This site on a ChrR-like cupin domain-containing protein from Verrucomicrobiota poses a problem of mixed chemistry. An exposed strand edge offers backbone hydrogen bonds, while nonpolar side chains lie beside charged and polar loops, so a binder must cover greasy surface without leaving polar groups unpartnered.

Target sequence: MFPYVALSKDKKWMPGPYSGVELMVLHKNEQTGGVTVLRKFAAGTTVPAHVHPQANETAFILSGEWEESGVVYSQGTCFFAPKGEQHGPHIALTEVISLTAFDGPLTVV

Starting minibinder, 91 residues: GIEVKLKYEDEDNFWFEIEFDGRRIVIFDPRIERLLREYLGIFPKHSDLEVEVDLEKKGNIWHVKIEIEVENKKGRKKKLELEFDVPSLNQ

A model of the two together, with the target as the first chain:
């Protein structure tokens, strides 16, 4: 038995840091400050280049079409953004849902 | 100037927003949530906190230091400190 189980159907979408982006919090690690979220990007959303100064980011596409540097990625793609390294811009060509884990506090700059 | 806001959607989802230098910085840190819950209760409010923000500009970087002080019902105090850099918009 897993000590923690979260069902996404029981959670709600909340406003994210950018227009067109919503978050659903699945897990909070109160020891490290880390978080695991679903992210939903409305079709046509462009996420500007940004930095997470306090956490590494691992993201996995669950659905939709995601553009990075002219290449389109879809379901099954895993991205990694090291702490302090700028990444983006990103374009959601369709509605995109991804699973994202931060191994420290989510700070968006 | 500097504006600090505590925002939350419910007892388990709250964050700080800091506005300065023409930008908005969002900080979502469950460790702060845990401490504030333990010291102030389930629904901390901005008025329940003593928050100090120190900014130091070094070239094209703002060094940001945030100190949050909370006091429990027994009069014991604890400080939390966050420290990070933000690029200056006026490089």
């Amino acid at each position: 038995m897993f000590p923690y189980v979260a069902l996404s159907k029981d959670k709600k979408w909340m406003p994210g840091p950018y227009s067109g982006v919503e978050l659903m919090v699945l897990h909070k690690n109160e020891q490290t400050g880390g978080v695991t979220v679903l992210r939903k990007f409305a079709a046509g959303t462009t996420v500007p280049a940004h930095v997470h100064p306090q956490a590494n980011e691992t993201a996995f596409i669950l659905s939709g079409e995601w553009e990075e540097s002219g290449v389109v990625y879809s379901q099954g793609t895993c991205f990694f953004a090291p702490k302090g390294e700028q990444h983006g811009p990103h374009i959601a060509l369709t509605e995109v849902i991804s699973l994202t884990a931060f191994d420290g506090p989510l700070t968006v700059v | 100037g500097i504006e600090v806001k505590l925002k939350y959607e419910d007892e388990d989802n709250f964050w700080f927003e800091i506005e300065f230098d023409g930008r908005r910085i969002v900080i979502f840190d469950p460790r702060i949530e845990r401490l504030l819950r333990e010291y102030l209760g389930i629904f901390p409010k901005h008025s329940d906190l003593e928050v100090e923000v120190d900014l130091e500009k070094k070239g094209n970087i703002w060094h940001v230091k945030i100190e949050i002080e909370v006091e429990n019902k027994k009069g014991r105090k604890k400080k939390l400190e966050l420290e990070f850099d933000v690029p200056s918009l006026n490089q």

All structures and binding effects described here are computed, and none is measured. Target residues are marked as such; the rest are the binder's. At the start, V26 and F28 in strand 3 pair with the backbone of target V108 and L106, and helix 1 lies against the loop around target E30.

## Trial 1: E9M and N13M

E9M in strand 1 and N13M in strand 2 leave the prediction about level. M9 keeps the contact with target M14 and adds target P15, while M13 shifts from target M14 to target L23 and V25. The extra nonpolar contact brings no clear benefit, and the starting design remains the running best.

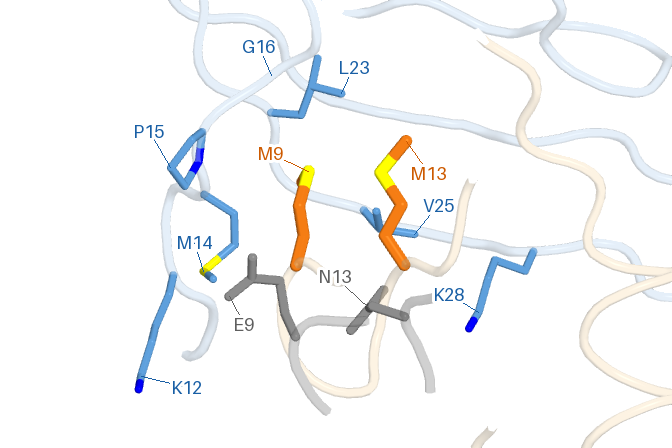
E9M and N13M, with old side chains gray, new ones orange, and target residues including M14, P15, L23 and V25 blue. Dashes in these pictures mark polar contacts in a single prediction; a bond that most other predictions lack is treated as absent in the text.

## Trial 2: N13G and R23I

With N13G and the strand 3 mutation R23I, the modelled interface improves. Glycine gives up target M14, which W15 now contacts, while position 23 only grazes target V109 before and after. Removing a side chain may let the tryptophan settle, though neither mutation is isolated. Both are carried forward.

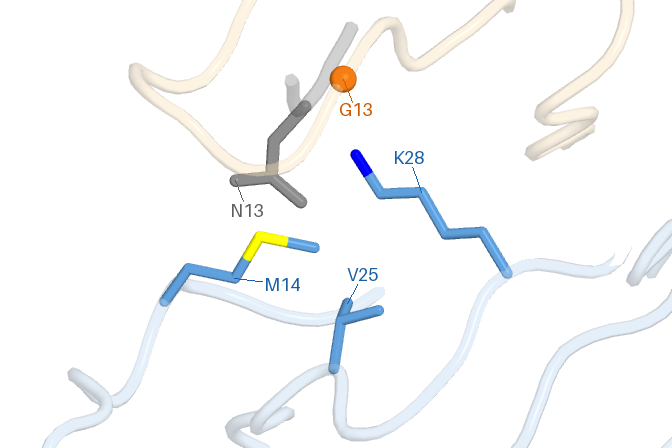
N13G beside target M14, V25 and K28.

## Trial 3: G13D and F84Y

G13D with F84Y in strand 6 is strongly disfavored by the calculation, which finds no reliable binding geometry. In the running best, G13 brushes target K28 and F84 rests on target P53 and Q54. Either the new carboxylate or the hydroxyl could be costly to bury.

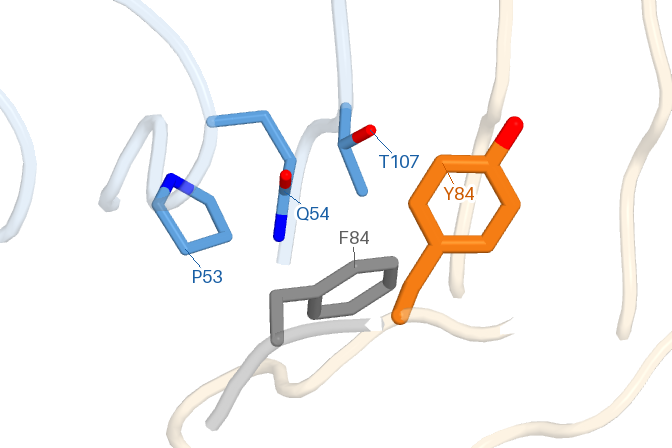
F84Y beside target P53, Q54 and T107.

## Trial 4: I27G and R31A

I27G in strand 3 and R31A in helix 1 come out far behind in the prediction, with no dependable placement. They remove side chains covering target T107 and target E30, T32 and G33, respectively. Glycine may also loosen the pairing strand.

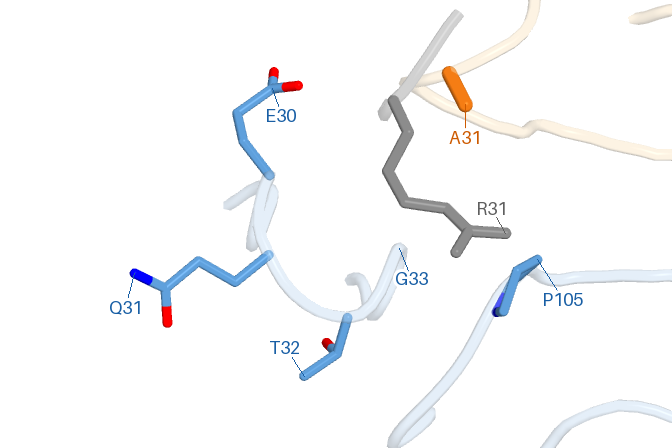
R31A near target E30, T32 and G33.

## Trial 5: G13A and F84L

G13A with F84L gives a poorer predicted binder. Alanine reaches target M14 and R34 gains a salt bridge to target E30, but leucine keeps only target P53, losing target Q54. It plausibly covers this loop less well than a flat ring.

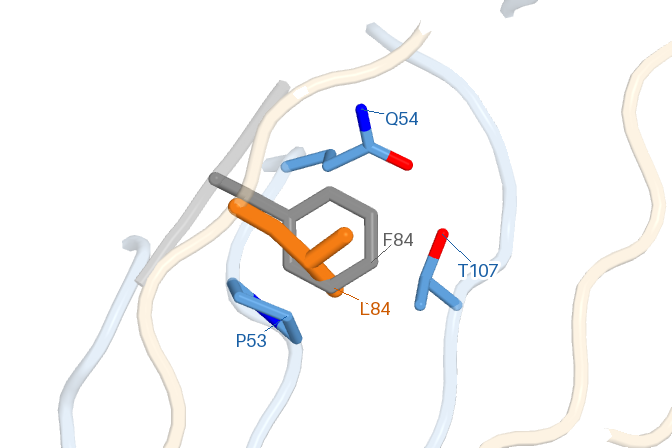
F84L with target P53, Q54 and T107.

## Trial 6: D29T and R31A

Under D29T and R31A, the modelled interface deteriorates sharply, leaving the binder's position uncertain. D29, in the loop before helix 1, normally leans on target P105. Aspartate often stabilizes a helix start, so that role may be lost along with arginine's reach across the target loop.

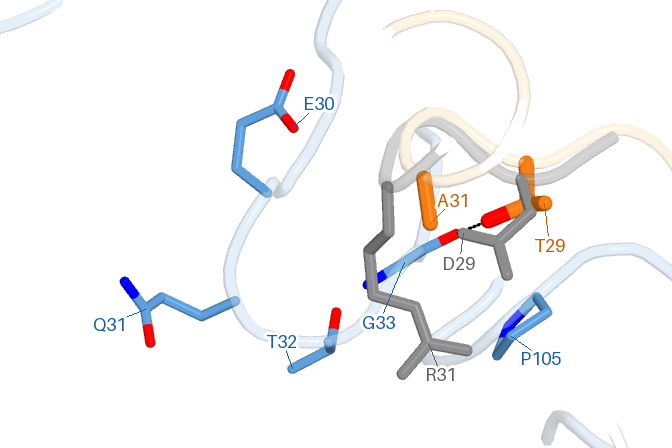
D29T and R31A near target E30, T32, G33 and P105.

## Trial 7: F28L and F84Q

F28L with F84Q makes a much poorer predicted binder. L28 retains the backbone hydrogen bond to target L106 but loses target V25 and V35, and Q84 only skims target Q54 and T107. W15 also leaves target M14 and L23, although P87 gains target V51. Strand pairing apparently needs nonpolar packing around it.

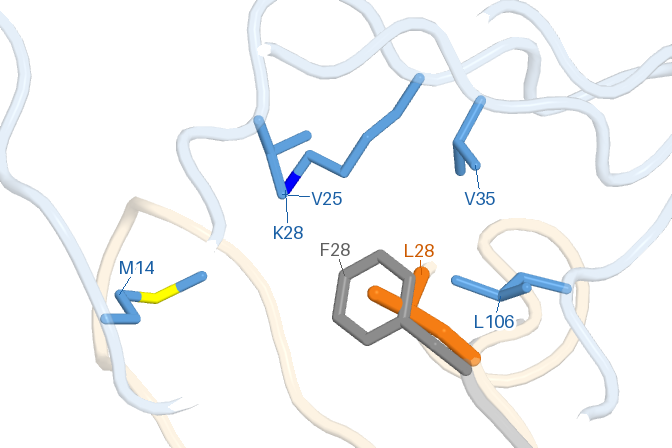
F28L among target M14, V25, V35 and L106.

## Trial 8: W15V and D29E

The calculation heavily disfavors W15V in strand 2 combined with D29E, and yields no trustworthy complex. Valine is probably too small to span target M14, P17 and L23 as tryptophan does. The longer glutamate may also fit poorly beside target P105.

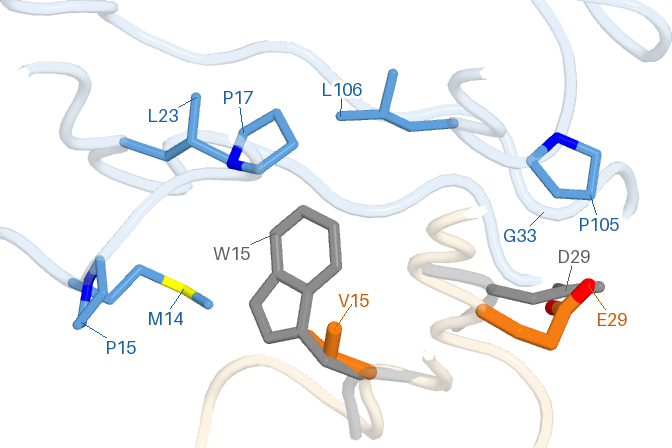
W15V and D29E with target M14, P17, L23 and P105.

## Trial 9: I27T and F84W

I27T and F84W come out behind in the prediction. Threonine stays against target T107 and adds a hydrogen bond to it. Tryptophan keeps target P53 and Q54, hydrogen bonds to the latter and reaches target T107. These gains do not explain the result; perhaps the new bonds fail to repay the loss of water.

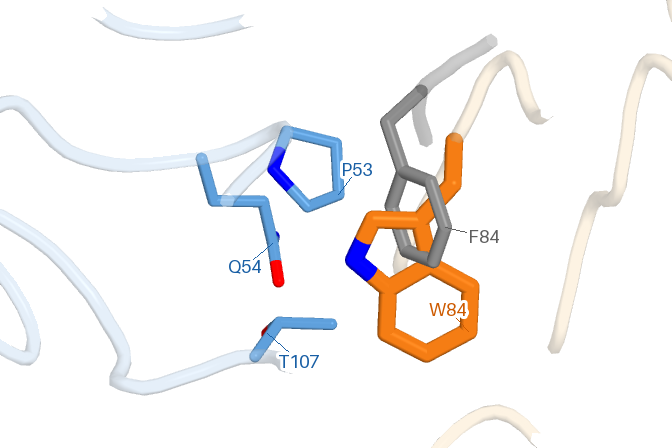
F84W against target P53, Q54 and T107.

## Trial 10: E11Q and I25F

The modelled interface deteriorates with the loop mutation E11Q and I25F in strand 3. Position 11 still grazes target K28, and position 25 still meets target V109. Elsewhere, W15 trades target M14 for target G16 and a hydrogen bond to the target P15 backbone, and R37 loses its salt bridge to target E30. The cost may therefore be indirect.

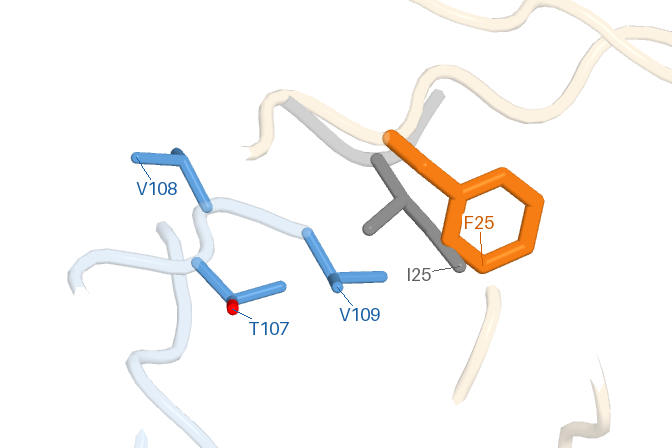
I25F beside target T107, V108 and V109.

## Trial 11: I27N and R34K

I27N with R34K in helix 1 falls far behind in the prediction and cannot be placed reliably. Previously, I27 covers target T107, while R34 lies against target E30 and hydrogen bonds to its backbone. Asparagine, polar and less suited to strands, may unsettle the pairing, though its effect is not separated from lysine's.

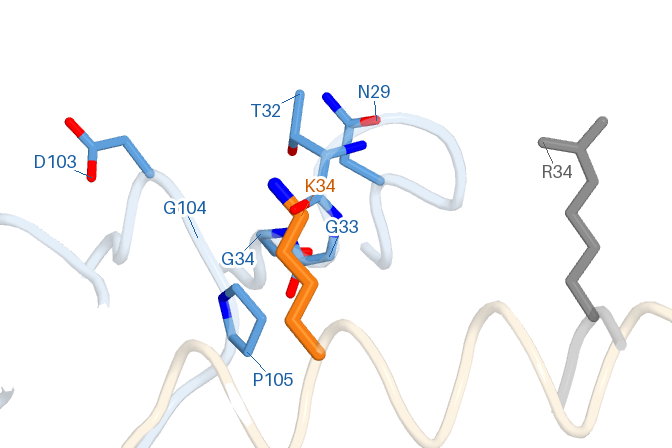
R34K, with the variant laid onto the earlier design's pose, near target N29, T32, G33 and P105.

## Trial 12: I27D and F43I

I27D plus the loop mutation F43I is a far poorer predicted binder, with no convincing bound arrangement. F43 has no steady target contact to lose, so suspicion falls on placing a charge where isoleucine meets target T107. An effect of F43I on the fold remains possible.

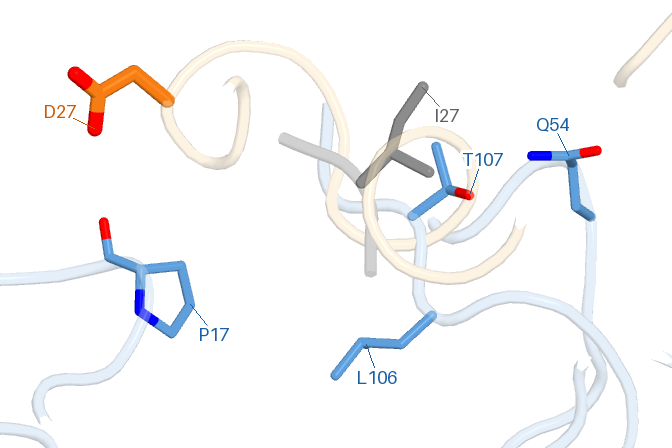
I27D, with the variant laid onto the earlier design's pose, near target Q54, L106 and T107.

## Trial 13: R31Y and F84Y

R31Y and F84Y are strongly disfavored by the calculation, and the docking becomes uncertain. A rigid ring may not follow target E30, T32 and G33 as arginine does, and the hydroxyl at 84 may disturb packing against target P53 and Q54.

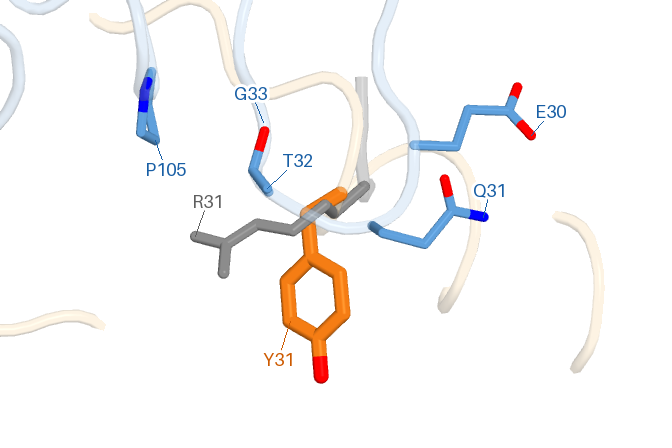
R31Y beside target E30, T32 and G33.

## Trial 14: I27L and F84L

With I27L and F84L, the design comes out behind in the prediction. L27 preserves contact with target T107, but L84 only brushes target P53, Q54 and T107. As in trial 5, losing the ring's packing is a plausible cause.

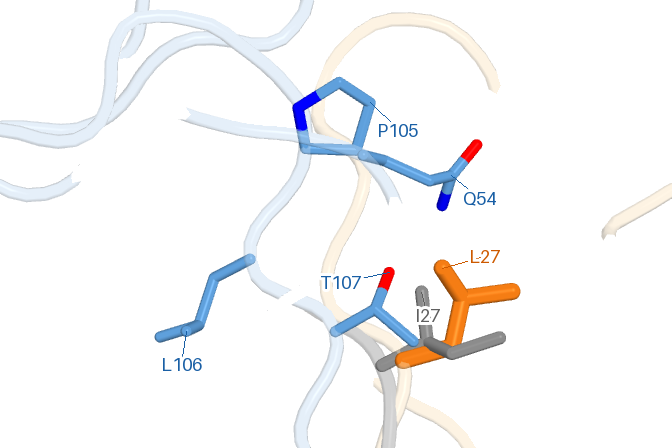
I27L near target Q54, L106 and T107.

## Trial 15: V26L and F84Q

V26L with F84Q is disfavored by the calculation. Leucine keeps valine's contact with target P17 and its backbone bond to target V108. Glutamine loses target P53 and scarcely reaches target Q54, which again suggests position 84 as the source.

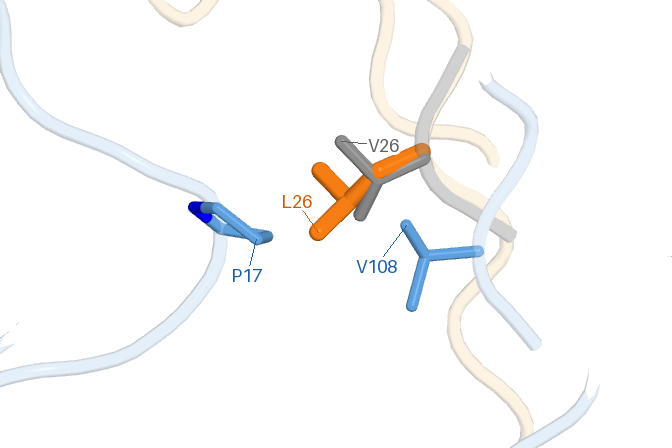
V26L with target P17 and V108.

## Trial 16: G13N and R31N

The modelled interface deteriorates greatly with G13N and R31N. N13 gains target M14 and a hydrogen bond to target K28. N31 bonds to the backbone of target E30 but gives up arginine's packing along that loop, while W15 loses target L23 and I27 loses target T107. New polar bonds seem a poor exchange for this much packing.

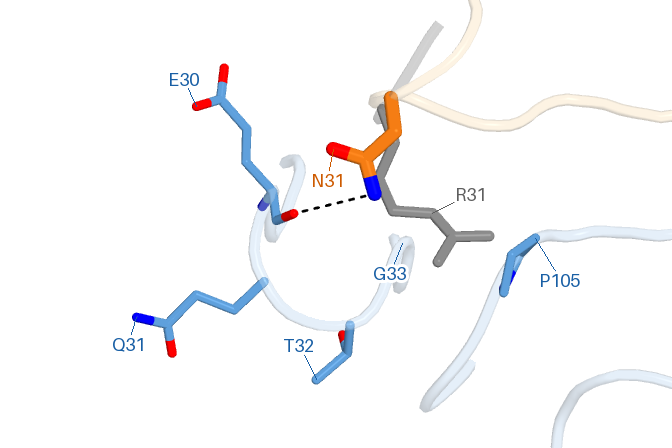
R31N with target E30, T32 and G33.

## Trial 17: G13N and F16L

G13N with F16L, both in strand 2, gives a better predicted binder. The restored asparagine contacts target M14 as W15 releases it. D12 gains a salt bridge to target K28, although E33 now sits near the like-charged target E30. Neither residue at 16 steadily touches the target, so any contribution is presumably indirect. Both mutations are kept, and the contrast with trial 16 casts suspicion on R31N.

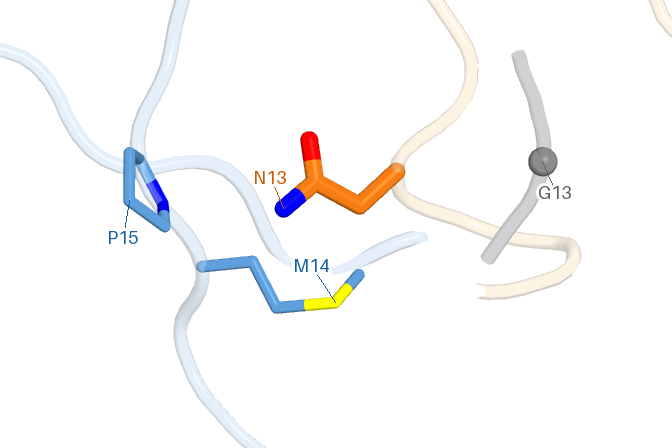
G13N near target M14 and P15, with the old binder laid onto the new pose.

## Trial 18: E33S and R34K

E33S and R34K in helix 1 come out ahead in the prediction. Serine makes no steady contact but removes a negative charge near target E30. Lysine still lies against that glutamate, without arginine's hydrogen bond or salt bridge. W15 regains target M14, and E11 forms a salt bridge to target K28 while approaching target E30. Less repulsion from the helix may explain the gain, and both mutations join the running best.

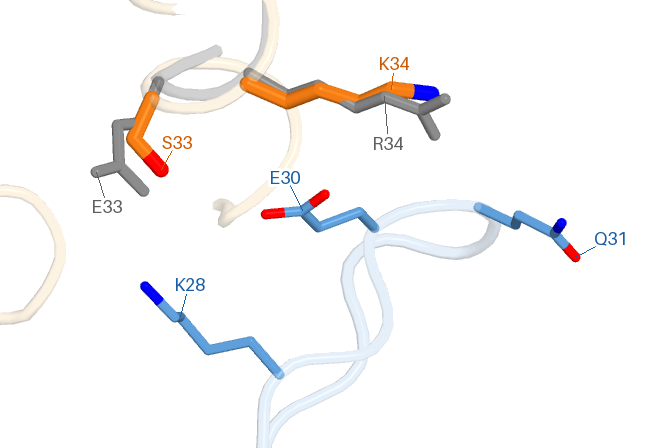
E33S and R34K near target K28, E30 and Q31.

## Trial 19: F43V and S88E

The loop mutations F43V and S88E give a poorer predicted binder. Neither position has a lasting target contact before or after. E11 loses its bonds to target K28, while D12 gains a backbone hydrogen bond there and E9 meets target M14 and P15. These mixed shifts offer no clear explanation.

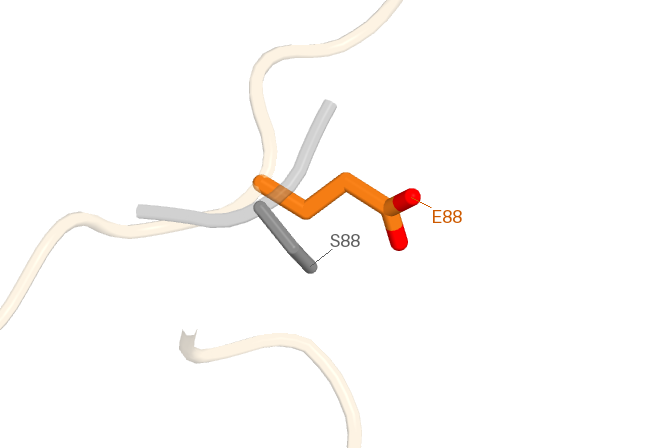
S88E, with no target residue close enough to be drawn.

## The final design

The best design comes from trial 18 and is a far better predicted binder than the start, with a confidently modelled interface. It carries F16L, R23I, E33S and R34K, with position 13 back to asparagine.

Final sequence: GIEVKLKYEDEDNFWLEIEFDGIRIVIFDPRISKLLREYLGIFPKHSDLEVEVDLEKKGNIWHVKIEIEVENKKGRKKKLELEFDVPSLNQ

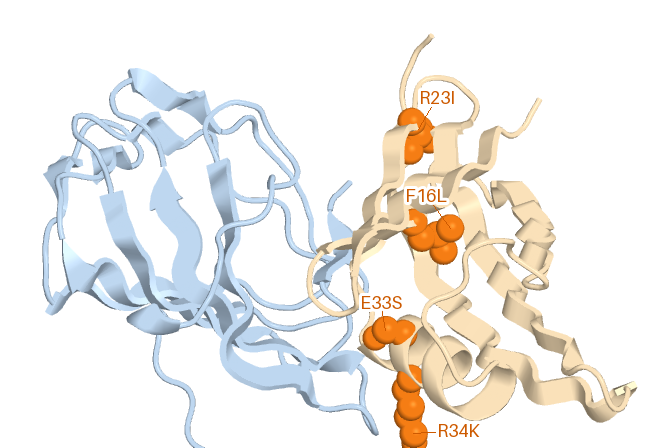
The final complex, with the target pale blue, the binder pale orange and side chains that differ from the start as orange spheres.

The predictions favor a strand paired with target L106 and V108 through F28 and V26, surrounded by nonpolar packing. That means large aromatics at 15 and 28 over target M14, L23, V25 and V35, isoleucines at 25 and 27 against target V109 and T107, and phenylalanine at 84 on target P53 and Q54. On the polar side, they favor D29 beside target P105, arginine at 31 along the target loop, acidic residues near target K28, and R37 with a neutral residue at 33 near target E30.

Because mutations come in pairs, these individual preferences are inferences. The calculations argue against shrinking the interface aromatics, replacing R31 or F84, putting glycine or polar residues at 27, and trading broad packing for an extra hydrogen bond.